The starting design was a 72-residue minibinder that laid two helices against a bacterial 2Fe-2S ferredoxin-type domain-containing protein.

Target sequence: MGVKVEFRATGKTLEWDDSFDNILEFAEENGIELENECRTGVCGTCKVKLIEGEIEMEQEDGLEDSDRDENMILPCVAIPTTDIVIDA

Starting design: GPPEDIRIIIILEIIIRIAVEILKILIEIKRRLGDHPAARIIRRRIEIMSYIIIPLRKMLRRHKRRLKEEQQ

Computed backbone of the complex, before any changes:
Amino acid sequence: MGVKVEFRATGKTLEWDDSFDNILEFAEENGIELENECRTGVCGTCKVKLIEGEIEMEQEDGLEDSDRDENMILPCVAIPTTDIVIDA
Amino acid sequence: GPPEDIRIIIILEIIIRIAVEILKILIEIKRRLGDHPAARIIRRRIEIMSYIIIPLRKMLRRHKRRLKEEQQ
């Protein structure tokens, strides 16, 4: 069984594909537009709330302490490790 | 093999760390400039740094994956 990624605001749930390096590229390939700028995890523009599940991130510099308290993640450098729900 | 992959991983991590620190400085400079015309130049430099960092991270992931597979 594959990992599921729910884009709650868009209203789509898609099966994660391991060939993608991050959630941002996965979303774009599936026609879902996410805010982004540097794509490196440093600027913070792409941050979204992780409502449910777990992820791994290569870079966290784009998140402030307050972002971490709100469970914000950076889709441009994140991959899911469980089924996830994000507020995008 | 594993010794070569380990060496490449270390070098890439150092290079990427330096590049990320430069990018952080550029982002801070852009923030301080606000609407100043020079902000456009800084935005371009940020884009260039991102184009450098992204493929370096892809290489790093490839070598880490190869190393992990050899340790099964």

The site consisted mostly of loops. At its center, binder residues V20, L23 and I27 from helix 1 and S50, I53, I54 and R57 from helix 2 gathered around the target segment from C38 to C43. Around them, binder K24, K30 and R61 formed salt bridges with acidic target side chains. All structures and binding outcomes described here were computed, not measured.

## Candidate 1: L23→R and R61→K

Binder L23 rested against target T40 and V42, while binder R61 paired with target D21 and E58. Following L23→R and R61→K, the target was predicted to be bound far worse than by the starting design, which remained the current lead.

The variant could not be placed reliably, so its contacts were unknown. Forcing a charge against the nonpolar target V42 was a plausible cause, but the edits were not separated.

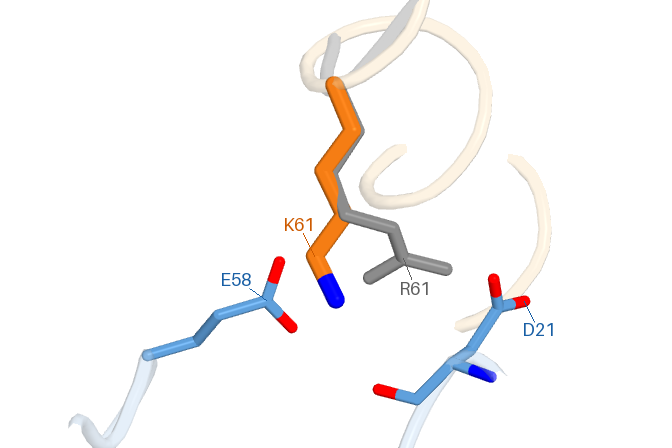
R61→K is overlaid on the earlier design's pose near target D21 and E58, with the old side chain gray, the new one orange and target residues blue. Only one of the repeated predictions is pictured each time, with dashes for its possible hydrogen bonds; only those that persist from model to model count as bonds in the text.

## Candidate 2: S50→V and K58→N

Binder S50 lay against target C38 and hydrogen-bonded to its backbone, while binder K58 only grazed target D21. When S50→V and K58→N were evaluated, the computed effect on binding was unfavorable, and neither was kept.

Binder V50 contacted target C38 and T40 without the hydrogen bond, and N58 made no lasting contact. The cost may have come from losing the serine hydroxyl, removing a positive charge near an acidic surface, or both.

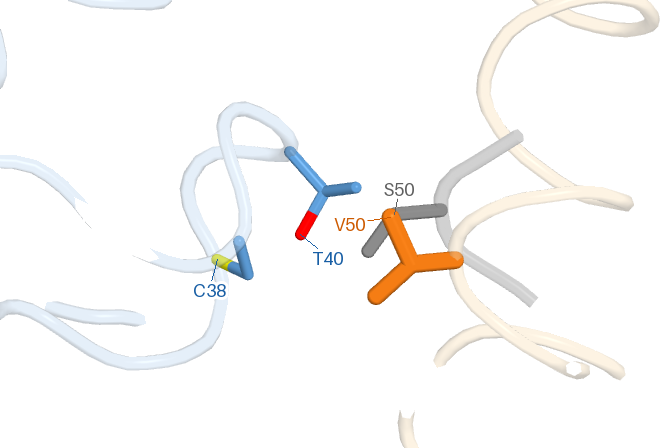
S50→V is shown with target C38 and T40.

## Candidate 3: R57→Q and K68→R

Binder R57 hydrogen-bonded to the backbone of target T40 and leaned on Q59, whereas binder K68 had no regular partner. Under R57→Q and K68→R, predicted binding was better, and this candidate became the current lead.

Binder Q57 kept the backbone bond and settled against T40, while R68 merely brushed target E56. Salt bridges also shifted: binder R61 lost its pairings, but binder K58 reached target E25 and binder K64 reached target E58. The shorter, neutral glutamine may have fitted the central loop better, although neither edit could be credited alone.

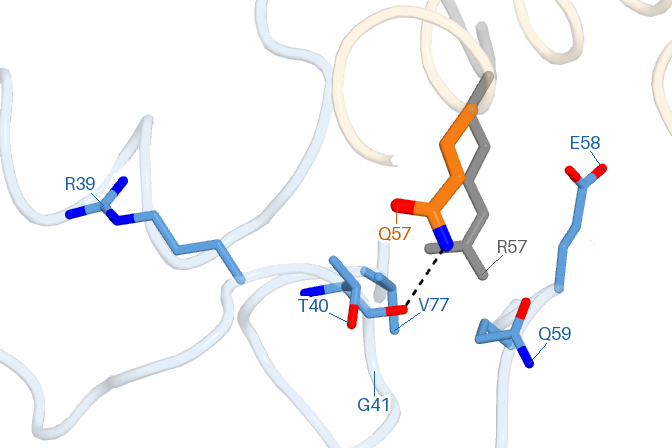
R57→Q is shown among target R39, T40, G41, E58, Q59 and V77.

## Candidate 4: L23→V

Binder L23 spanned target T40 and V42. By the model's reckoning, the L23→V variant was a weaker binder than the current lead, so leucine stayed.

Valine still touched V42 but no longer reached T40, and binder S50 lost its packing against target C38. Since both side chains are hydrophobic, the position probably depended on leucine's length and shape.

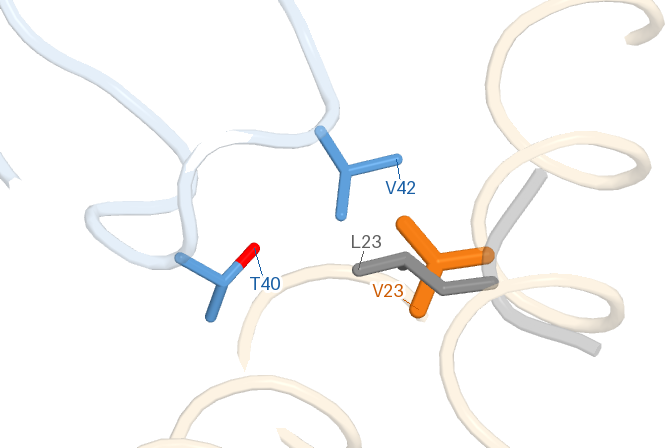
L23→V is shown with target T40 and V42.

## Candidate 5: S50→R

In the current lead, binder S50 sat against target C38. With S50→R introduced, the predicted verdict for binding was impairment, and the edit was dropped.

The arginine contacted C38 and hydrogen-bonded to its backbone, but it also brought a positive charge close to target R39. That repulsion likely outweighed the hydrogen bond.

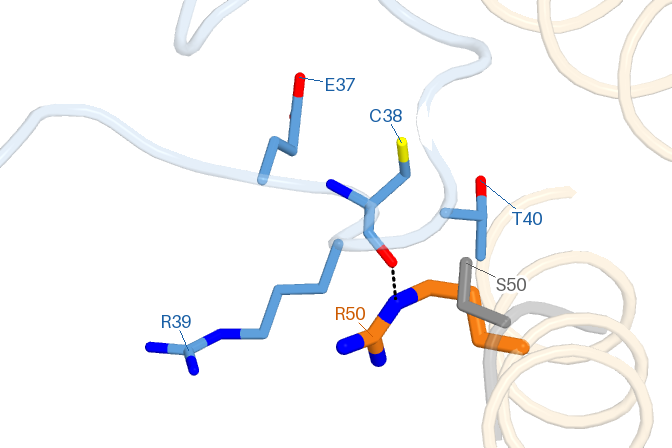
S50→R is shown beside target E37, C38, R39 and T40.

## Candidate 6: K30→H and Q57→N

Binder K30 formed a salt bridge with target E37, and binder Q57 held target T40 through packing and a backbone hydrogen bond. Following K30→H and Q57→N, the target was expected to be bound about as well as by the current lead, which was retained.

Binder H30 had no persistent partner, and the shorter N57 hydrogen-bonded to target Q59 instead of T40. New salt bridges from binder R61 to target E58 and from binder R65 to target D21 may have offset the losses.

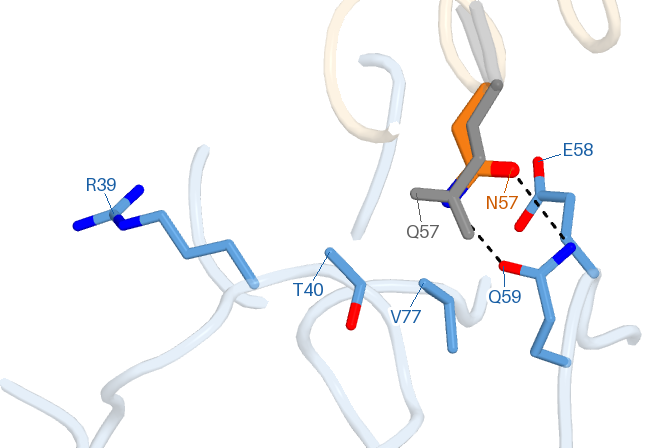
Q57→N is shown with target R39, T40, E58, Q59 and V77.

## Candidate 7: L23→A and I53→W

Binder L23 and I53 met target T40 from different helices, with L23 also touching V42. On evaluation of L23→A with I53→W, the computed call for binding was strongly unfavorable, and both were discarded.

No dependable bound arrangement emerged. Alanine may have left a gap, consistent with the earlier valine result, while tryptophan may have crowded the loop. Their separate contributions were unresolved.

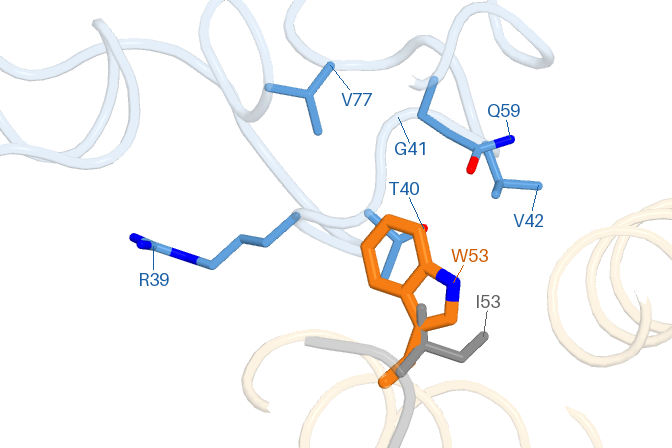
I53→W is overlaid on the earlier design's pose among target R39, T40, G41, V42, Q59 and V77.

## Candidate 8: R61→S

Binder R61 lay against target D21 and hydrogen-bonded to the backbones of D21 and V77. Under R61→S, modelled binding was essentially unaffected, and the current lead kept its arginine.

Serine made no sustained contact with the target. The contacts did not explain why the loss cost so little, but they were apparently dispensable in this design.

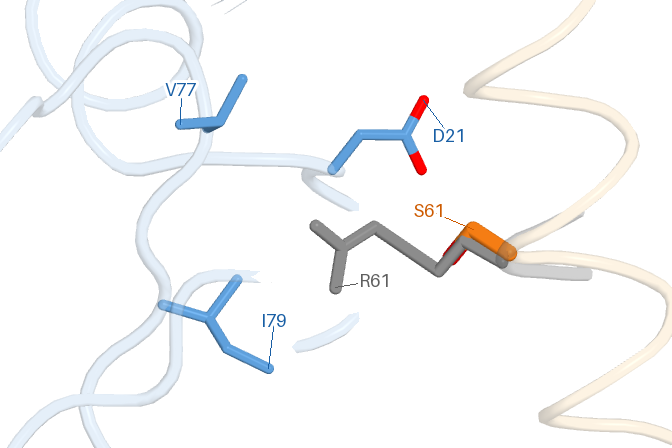
R61→S is shown with target D21, V77 and I79.

## Candidate 9: E13→R

Binder E13, on helix 1, had no consistent contact with the target. The model rated the E13→R variant a stronger binder than the current lead, which it replaced.

Binder R13 formed a salt bridge with target E58. On helix 2, L60 also came against that glutamate, and K64 paired with target E56. Reversing the charge probably helped by presenting a long, positive side chain to this acidic patch.

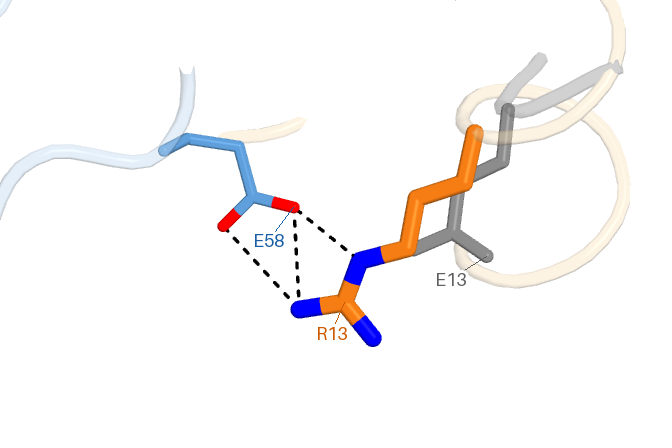
E13→R is shown with target E58.

## Candidate 10: S50→I

Binder S50 now only skimmed target C38 and T40. With S50→I introduced, the predicted verdict for binding was improvement, and the variant became the current lead.

Isoleucine nestled against both residues. Binder I16 and Q57 gained contact with target Q59 and binder R61 paired with target D18, although binder I27 left target V42 and C43. Fuller nonpolar packing, without a charge beside target R39, was the likely benefit. Valine had reached the same partners, but it was smaller and was tested in an earlier design alongside K58→N.

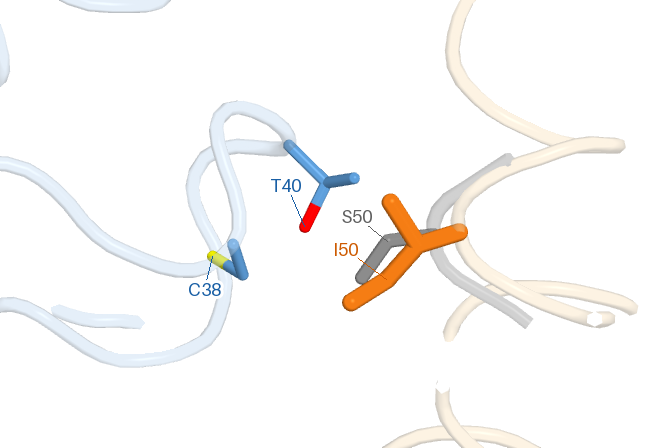
S50→I is shown with target C38 and T40.

## Candidate 11: K58→R and R61→K

Binder K58 rested on target D21 and formed salt bridges with D21 and E25. Binder R61 paired with target D18, hydrogen-bonded to the D18 and F20 backbones, and touched D21 and I79. Following K58→R and R61→K, the target was predicted to be bound worse than by the current lead, and neither edit was carried forward.

Binder R58 preserved the salt bridges but not the packing. Binder K61 moved its hydrogen bonds to the backbones of target D21 and V77, giving up D18, F20 and I79. With charge conserved, side-chain geometry probably mattered, though the earlier tolerance of R61→S cautioned against blaming position 61 alone.

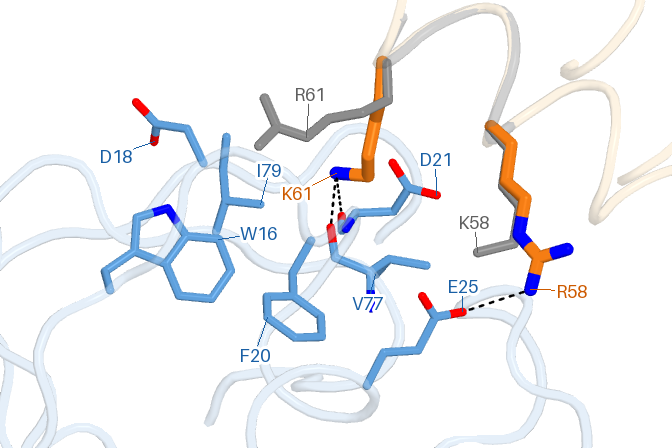
R61→K and K58→R are shown among target W16, D18, F20, D21, E25, V77 and I79.

## Candidate 12: R65→G

Binder R65, late in helix 2, hydrogen-bonded to the backbone of target D18 and formed a salt bridge with D21. R65→G was evaluated for its effect on binding, and the prediction was unfavorable, so arginine stayed.

Glycine offered no stable contact, and binder R61 lost its bridge to target D18. A new pairing of binder R68 with target E56 apparently failed to compensate. Glycine may also have loosened the helix.

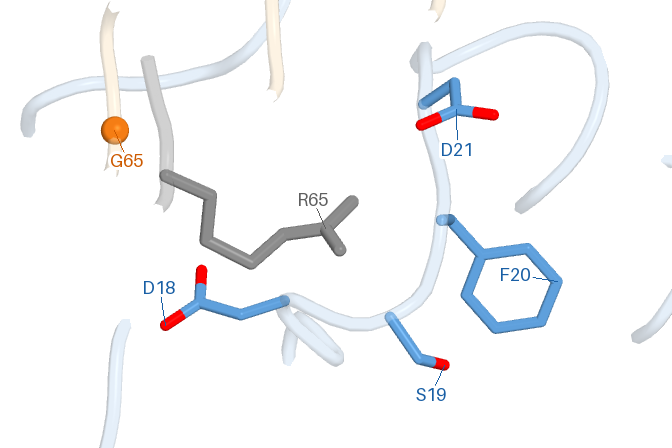
R65→G is shown with target D18, S19, F20 and D21.

## Candidate 13: K24→H

Binder K24 lay along target D61 and formed a salt bridge with it. Under K24→H, computed binding was about the same, and the current lead stood.

Histidine hydrogen-bonded to target D61 and touched V42. Binder I27 regained target V42 and C43, while binder Q57 and K58 lost packing against target Q59 and D21, respectively. These gains and losses plausibly balanced.

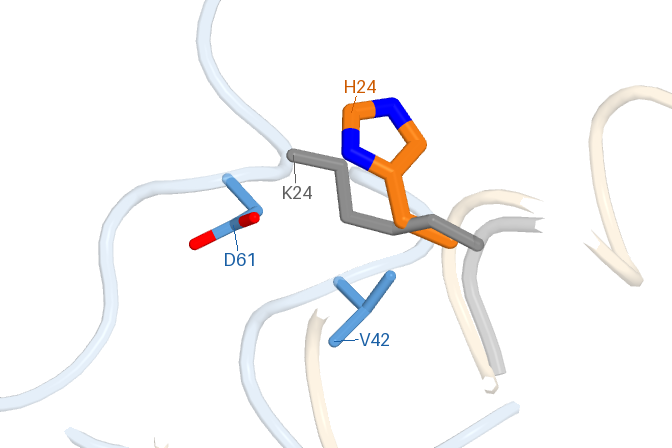
K24→H is shown with target V42 and D61.

## Candidate 14: K58→R and K64→L

Binder K58 paired with target D21 and E25, while binder K64 paired with target E56 and E58 and lay against the latter. In the model's estimate, the variant carrying K58→R and K64→L was a weaker binder than the current lead, and it was set aside.

Binder R58 kept the lysine's contacts, whereas L64 still touched target E58 but could form no salt bridges. Binder I54 also left target T40, and binder R61 lost its bond to target F20. Losing the charge at position 64 was a reasonable explanation, but K58→R had also featured in candidate 11 and could not be cleared.

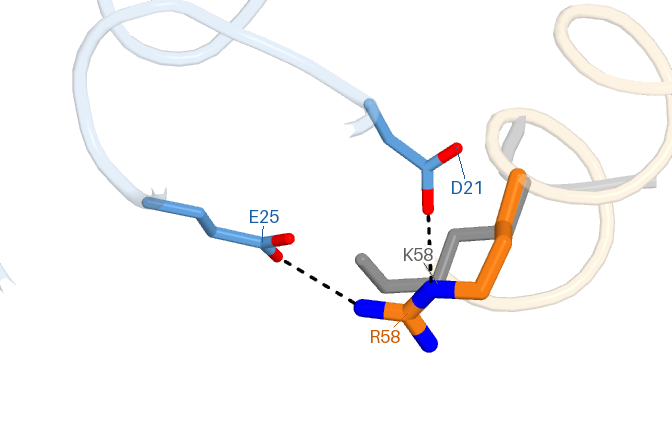
K58→R is shown with target D21 and E25.

## Candidate 15: K24→R

Binder K24 engaged target D61 through both packing and charge. With K24→R introduced, the predicted verdict for binding was no appreciable change, and lysine was kept.

Arginine maintained those interactions and reached target V42, while binder Q57 lost its packing against target Q59. Together with the histidine result, this suggested that position 24 accepted several polar side chains able to engage target D61.

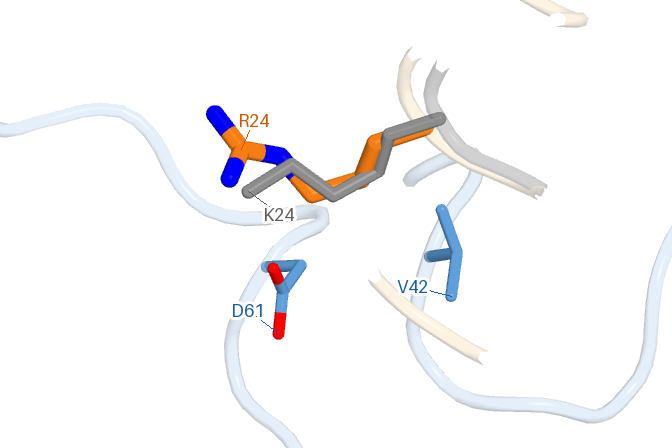
K24→R is shown with target V42 and D61.

## Candidate 16: I16→W

Binder I16, on helix 1, sat against target Q59. Following I16→W, the target was expected to be bound far worse than by the current lead, and the edit was rejected.

The tryptophan made only glancing contact with target E58 and Q59. Binder V20 lost target V42, binder I54 lost target T40, and binder Q57 lost its hydrogen bond to the T40 backbone. The bulky ring probably could not fit and displaced both helices from the central loop.

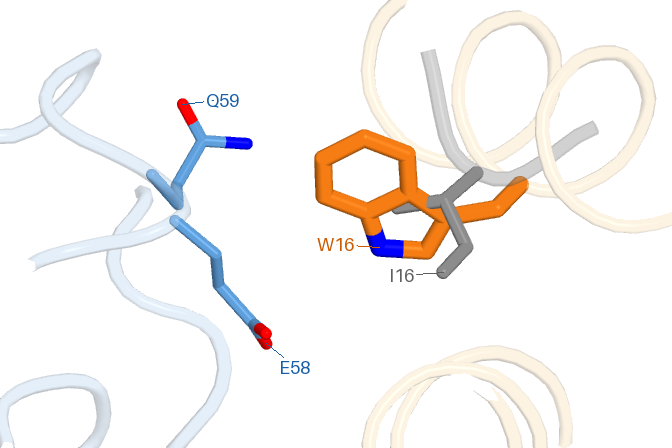
Binder I16→W is shown with target E58 and Q59.

## The final design and the target's preferences

The best design was candidate 10, which carried R57→Q, K68→R, E13→R and S50→I. It was predicted to bind far better than the starting design, with a confidently modelled interface.

Final design: GPPEDIRIIIILRIIIRIAVEILKILIEIKRRLGDHPAARIIRRRIEIMIYIIIPLQKMLRRHKRRLREEQQ

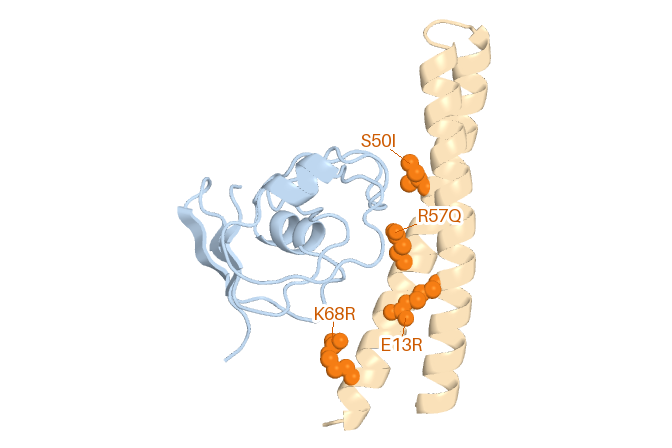
The final complex is shown with the target in pale blue, the binder in pale orange and side chains that differ from the start as orange spheres.

The predictions favored a closely fitted aliphatic center: binder V20 and L23 against target V42, I50 against C38 and T40, I53 and I54 against T40, and I16 against Q59. Glutamine at binder position 57 supplied hydrogen bonds to target Q59 and the T40 backbone, although its benefit was never isolated.

Around that center, they favored positive side chains facing the target's acids: binder R13 at target E58, K58 at D21 and E25, K64 at E56 and E58, and R65 at D21. Binder position 24 accepted lysine, arginine or histidine opposite target D61, and binder position 61 tolerated serine in an intermediate design.

The predictions argued against shortening binder L23, placing tryptophan at position 16, putting a positive charge at position 50 beside target R39, or replacing binder R65 with glycine. Paired edits gave less certain warnings against arginine at binder position 23, tryptophan at 53, and replacement of K58 or K64.